Student: A tyrosine on a loop of Thymocyte nuclear protein 1 marks the site where this minibinder sits.

The target sequence is MTARKRYWLMKSEPDAFSIDDLAKVKVEPWNGVRNYQARNFMRDGMQVGDGILFYHSNTKVPGIVGLATVASPAYPDDTQFDPKSDYHDPKSTRENPRWMLVDVAFDRKLKQVIALDEIKLHAEELGEGFPLVAKGNRLSVFPVTAAQWKLLLSLEKKS

The starting binder is MTKEEVAKEMLSIYLGILFEVRGVIRALAKQGAPDEALDRLLAIFDKASETFQFYSYLLARSDDPDVVLREHRRAMAGIKREFEDYVREIAQ

Folding the sequences together gives this model.
């Protein structure tokens, strides 16, 4: 039995790290995630080669701006050990790291943002539990089904 | 070695290569290196990640973790030589 390719959405604030920054560096460690559910998706769910919707959050037009791929298995996020980092966690140790991450590789930039406001028009098709359309959504990393992936990317052609 | 000890050693070997290759990719990208060089280094980067994932899969199912570690080391040494050879080639 062969596992099917999985798909994910990963949020980044463009002032911190944009799709253009990813295009420039080609591959980036996805550091700084400090939500246990998001960490668990990276640690337990992701496989090298999985598809990623790169999402810009906390900006004028939030939405999907590009594609990326999971470029590594999960490994400890070194920023948790660095006292000078904004992401330092003094409770974490190298023997028992609390935070894991994957590397993310640039695939392509979308020609136009698939804006959150447009995504919400498809809430019924996406399902009421899809984090972008669910009330109180705070997840920065979450799974996307193959059907949701296809639907969301179809909006690029219409946008 | 136990499976846990082998897993930790395999991760350590892989991360050494990952950080080194990624560092060169990022430095060359900043310098405006040709796409061919970046693509070649990205392929080496991907090979290392896939190799680590493959041997982690084997480790989970193996009755002989020391064999898995030995084969992982051999594969990673090959990837490291490929990387070093290419870095020398483009430094000319």

What is the evidence on editing it?

Tutor: Every structure and outcome here is computed from a model of the interface, not measured.

Student: I'm thinking about Leu42 to Gln in the binder's second helix, where the leucine rests against target Lys26. Is it worth it?

Tutor: Probably not; binding is predicted to fall. The variant has no reliable placement, but a polar amide may be a poorer partner for the lysine's hydrocarbon stem.

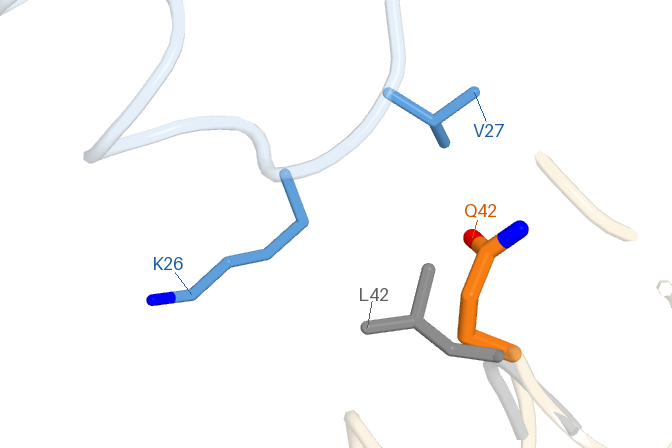
Leu42 to Gln overlaid on the baseline pose near Lys26 and Val27, with the old side chain gray, the new one orange and target residues blue. These views use one predicted model apiece and draw its polar contacts as dashes; the description keeps to bonds found in a majority of the models.

Student: On the same helix, Gln53 hydrogen-bonds to the backbone of target Val48. Does Gln53 to Lys improve binding?

Tutor: No, it makes predicted binding worse. The pose is uncertain, though lysine plausibly fails to reproduce the amide's hydrogen bond.

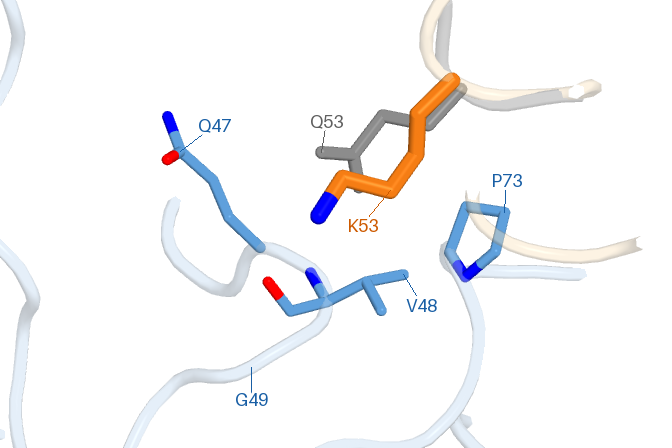
Gln53 to Lys overlaid on the baseline pose near target Gln47, Val48 and Gly49.

Student: Binder Arg22, in the first helix, touches target Val27 and Pro29, hydrogen-bonds to Tyr75 and forms a salt bridge with Asp103. Leu38, in the second, grazes target Lys26. Is complex formation favoured by Arg22 to Ile with Leu38 to Ile?

Tutor: Strongly disfavoured, in the prediction, with no dependable pose. Losing arginine's polar network is the likelier cause, but this step cannot separate the edits.

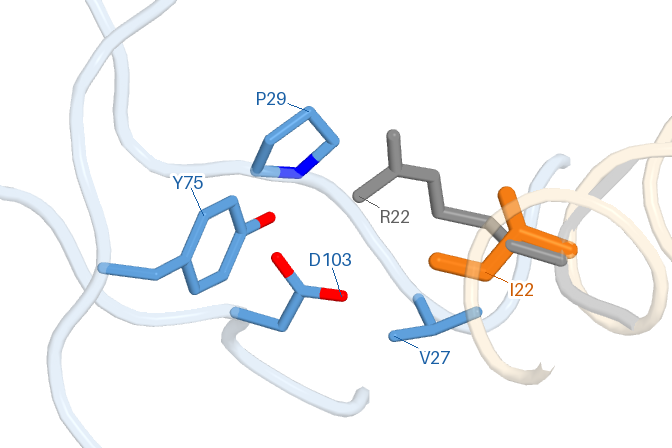
Arg22 to Ile overlaid on the baseline pose near target Pro29, Tyr75 and Asp103.

Student: Ala29, in the first helix, just reaches target Lys24. Should Ala29 to Met enhance or reduce affinity?

Tutor: It is expected to reduce it sharply. The new contacts are unclear; there may be too little room for a long side chain.

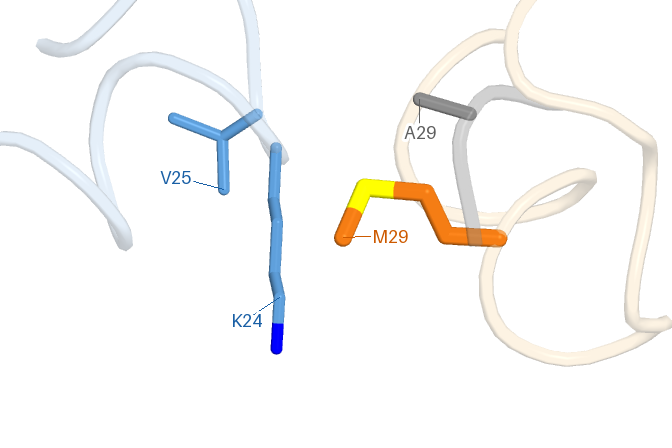
Ala29 to Met beside target Lys24 and Val25.

Student: Glu50, in the second helix, brushes target Val48. Is Glu50 to Tyr worthwhile?

Tutor: Probably, yes. A large gain in binding is predicted. Tyr50 lies against Val48, and its ring presumably covers that nonpolar side chain better than a carboxylate can. This edit enters the baseline.

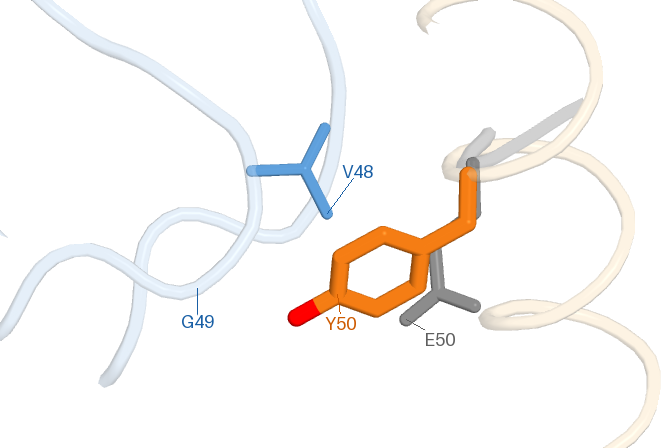
Glu50 to Tyr beside target Val48 and Gly49.

Student: Binder Ala29 now skims target Lys24, Val25 and Lys26. Does Ala29 to Trp improve binding?

Tutor: No, predicted binding is far worse, and no trustworthy pose emerges. As with methionine, crowding is a reasonable guess.

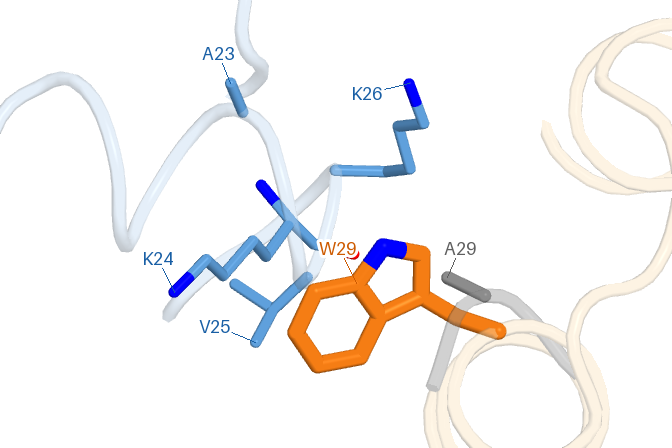
Ala29 to Trp overlaid on the baseline pose near target Lys24, Val25 and Lys26.

Student: Leu15, in the first helix, leans on target Tyr75. Does Leu15 to Val favour or disfavour the complex?

Tutor: Neither; predicted formation is about the same. Valine still meets the ring, so a smaller hydrophobic group seems sufficient. The baseline keeps leucine.

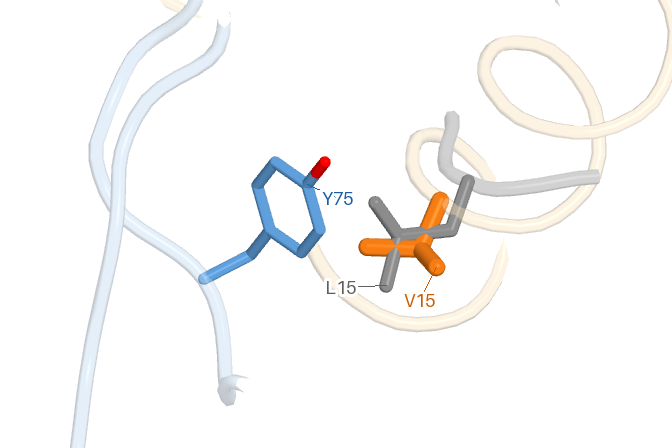
Leu15 to Val beside target Tyr75.

Student: Binder Gln53 now sits against target Val48 as well as bonding to its backbone. Is Gln53 to Thr expected to enhance or reduce affinity?

Tutor: It is expected to reduce it greatly. Threonine hardly reaches Val48 and loses the hydrogen bond, probably because it is too short.

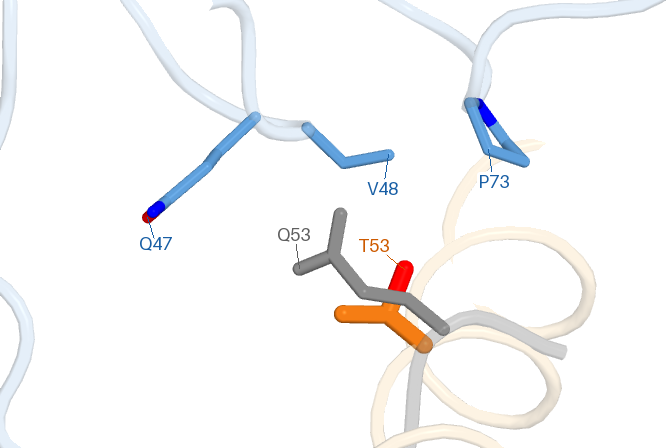
Gln53 to Thr beside target Gln47, Val48 and Pro73.

Student: What about Tyr50 to Ile with Gln53 to Ser? Both binder residues currently contact target Val48.

Tutor: Probably not worth it; binding is predicted to fall steeply. Both replacements only graze Val48, Ser53 also brushes target Pro73, and the hydrogen bond is gone. Shorter side chains apparently uncover this patch, though each edit's share is unknown.

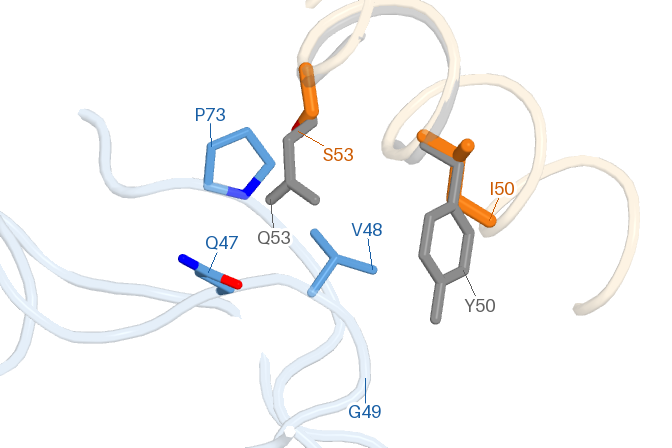
Tyr50 to Ile and Gln53 to Ser beside target Val48, Gly49 and Pro73.

Student: In the second helix, Asp35 has no lasting target contact, while Phe52 rests on target Pro73. Does Asp35 to Glu with Phe52 to His improve binding?

Tutor: Yes, according to the prediction. Glu35 forms a salt bridge with target Lys26, while His52 only skims Pro73. Glutamate's extra reach may outweigh the lost packing, but neither edit is tested alone. Both join the baseline.

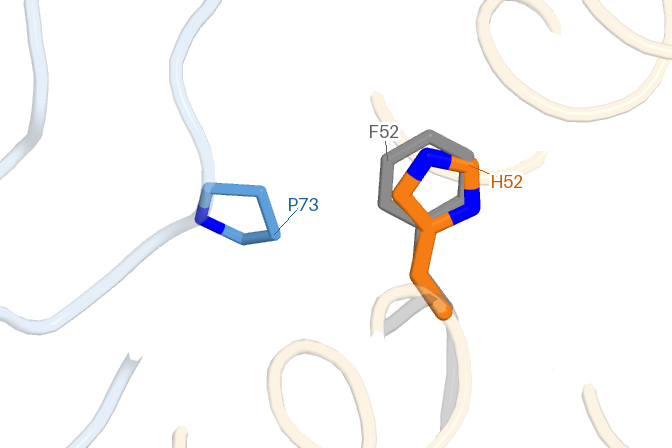
Phe52 to His beside target Pro73.

Student: Asp46, on that helix too, has no steady partner on the target. Is complex formation favoured or disfavoured by Asp46 to Met?

Tutor: Favoured, as modelled. Met46 settles against target Ala71. Elsewhere, binder Leu38 gains packing and Asp39 a salt bridge with target Lys26, and binder Leu42 meets target Val27. Binder Arg22 loses its packing against target Asp103 but keeps the salt bridge, and binder Arg26 loses a hydrogen bond to the Val27 backbone. Added nonpolar contact and a small shift in fit may explain the gain. Met46 is carried forward.

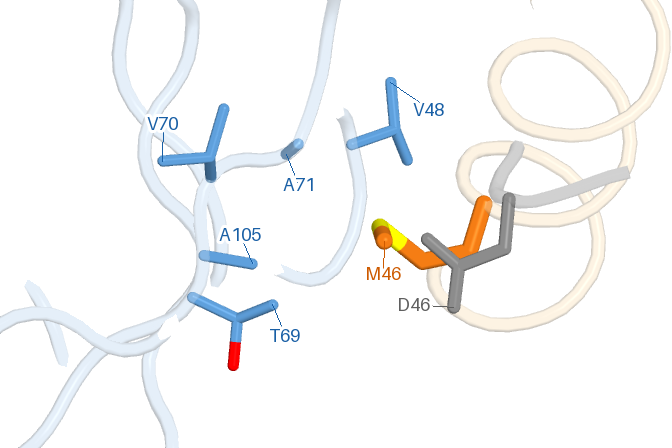
Asp46 to Met beside target Thr69, Val70 and Ala71.

Student: Binder Leu15 contacts target Tyr75, and binder His52 grazes target Pro73. Should Leu15 to Ala with His52 to Asp enhance or reduce affinity?

Tutor: The pair is expected to reduce it. Ala15 loses steady contact, while Asp52 still grazes Pro73. Alanine may be too small where valine suffices, although the new charge could also matter.

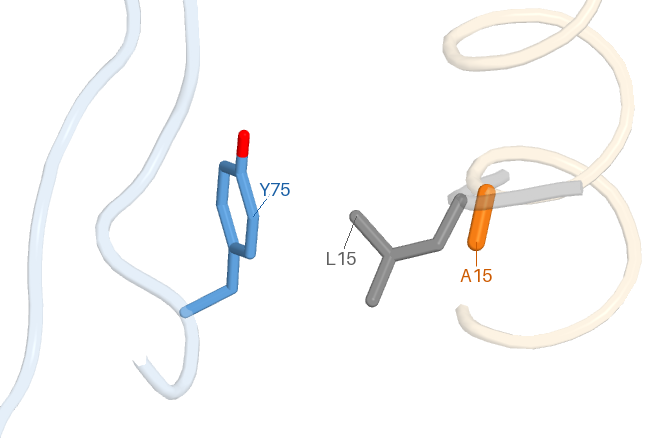
Leu15 to Ala beside target Tyr75.

Student: In the first helix, Leu18 lies against target Tyr75, and Ala29 brushes target Lys24 and Val25. Is Leu18 to Lys with Ala29 to Glu worth making?

Tutor: Probably not; a large loss of binding is predicted, without a reliable pose. Burying a charge beside Tyr75, enlarging position 29, or both could be responsible.

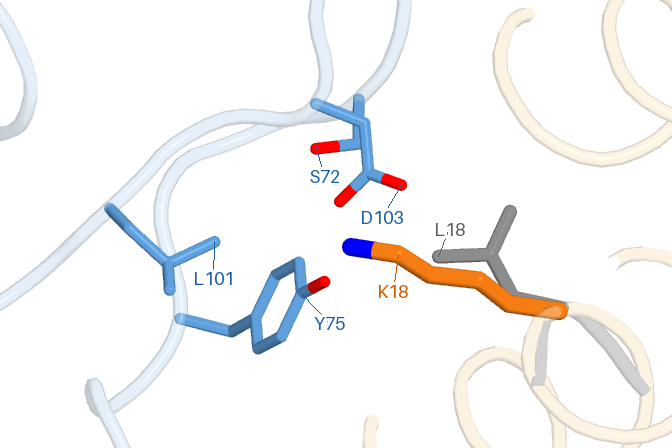
Leu18 to Lys overlaid on the baseline pose near target Ser72, Tyr75 and Asp103.

Student: Binder Arg22 still engages target Pro29, Tyr75 and Asp103. Does Arg22 to Phe improve binding?

Tutor: No, computed binding is much worse. The placement is uncertain, but phenylalanine can supply neither the hydrogen bond nor the salt bridge. Because this step changes only arginine, it suggests more directly that those bonds matter.

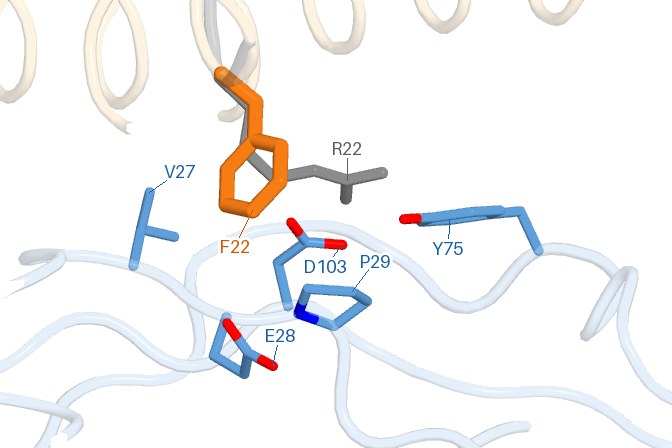
Arg22 to Phe overlaid on the baseline pose near target Pro29, Tyr75 and Asp103.

Student: Binder Leu38 now rests against target Lys26. Does Leu38 to Ala favour or disfavour the complex?

Tutor: Neither; little change is predicted. Alanine still contacts Lys26, and binder Ala29 gains packing against target Lys24, so leucine's bulk seems dispensable. The baseline stays as it is.

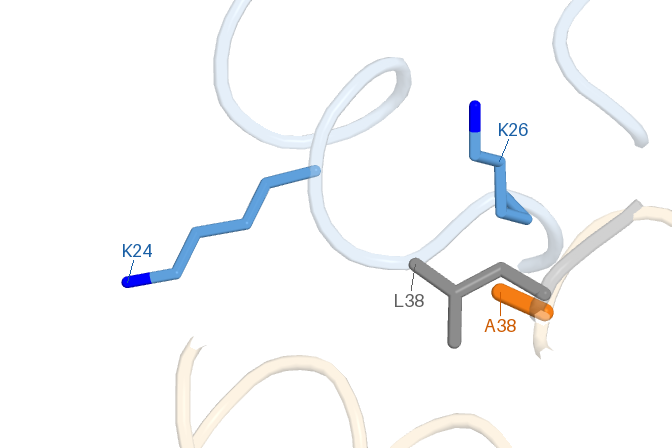
Leu38 to Ala beside target Lys24 and Lys26.

Student: Which design comes out best overall?

Tutor: The one combining Asp35 to Glu, Asp46 to Met, Glu50 to Tyr and Phe52 to His. Its interface is confidently modelled, and its predicted binding is far better than the start's.

Its sequence is MTKEEVAKEMLSIYLGILFEVRGVIRALAKQGAPEEALDRLLAIFMKASYTHQFYSYLLARSDDPDVVLREHRRAMAGIKREFEDYVREIAQ

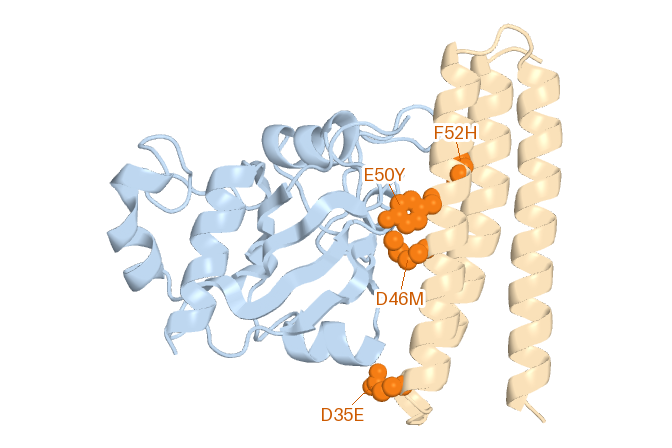
The whole final complex, with the target pale blue, the binder pale orange and side chains that differ from the start as orange spheres.

Student: So what does this target want from a binder?

Tutor: On the first helix, the predictions favour arginine at 22, linking target Tyr75 and Asp103, with hydrophobic residues at 15, 18 and 19 around the tyrosine ring. On the second, they favour tyrosine at 50 over target Val48, glutamine at 53 reaching that valine's backbone, and methionine at 46 against target Ala71. Binder Phe45 and Ser49 also contact Ala71, though no step tests them. Leucine suits position 42, and acidic residues at 35 and 39 pair with target Lys26, although their separate contributions are unknown.

Valine at 15 and alanine at 38 are each tolerated. The predictions argue against enlarging Ala29, replacing Arg22, or swapping Gln53 for a shorter side chain or lysine. They also disfavour glutamine at 42 and, less certainly, a charge at 18.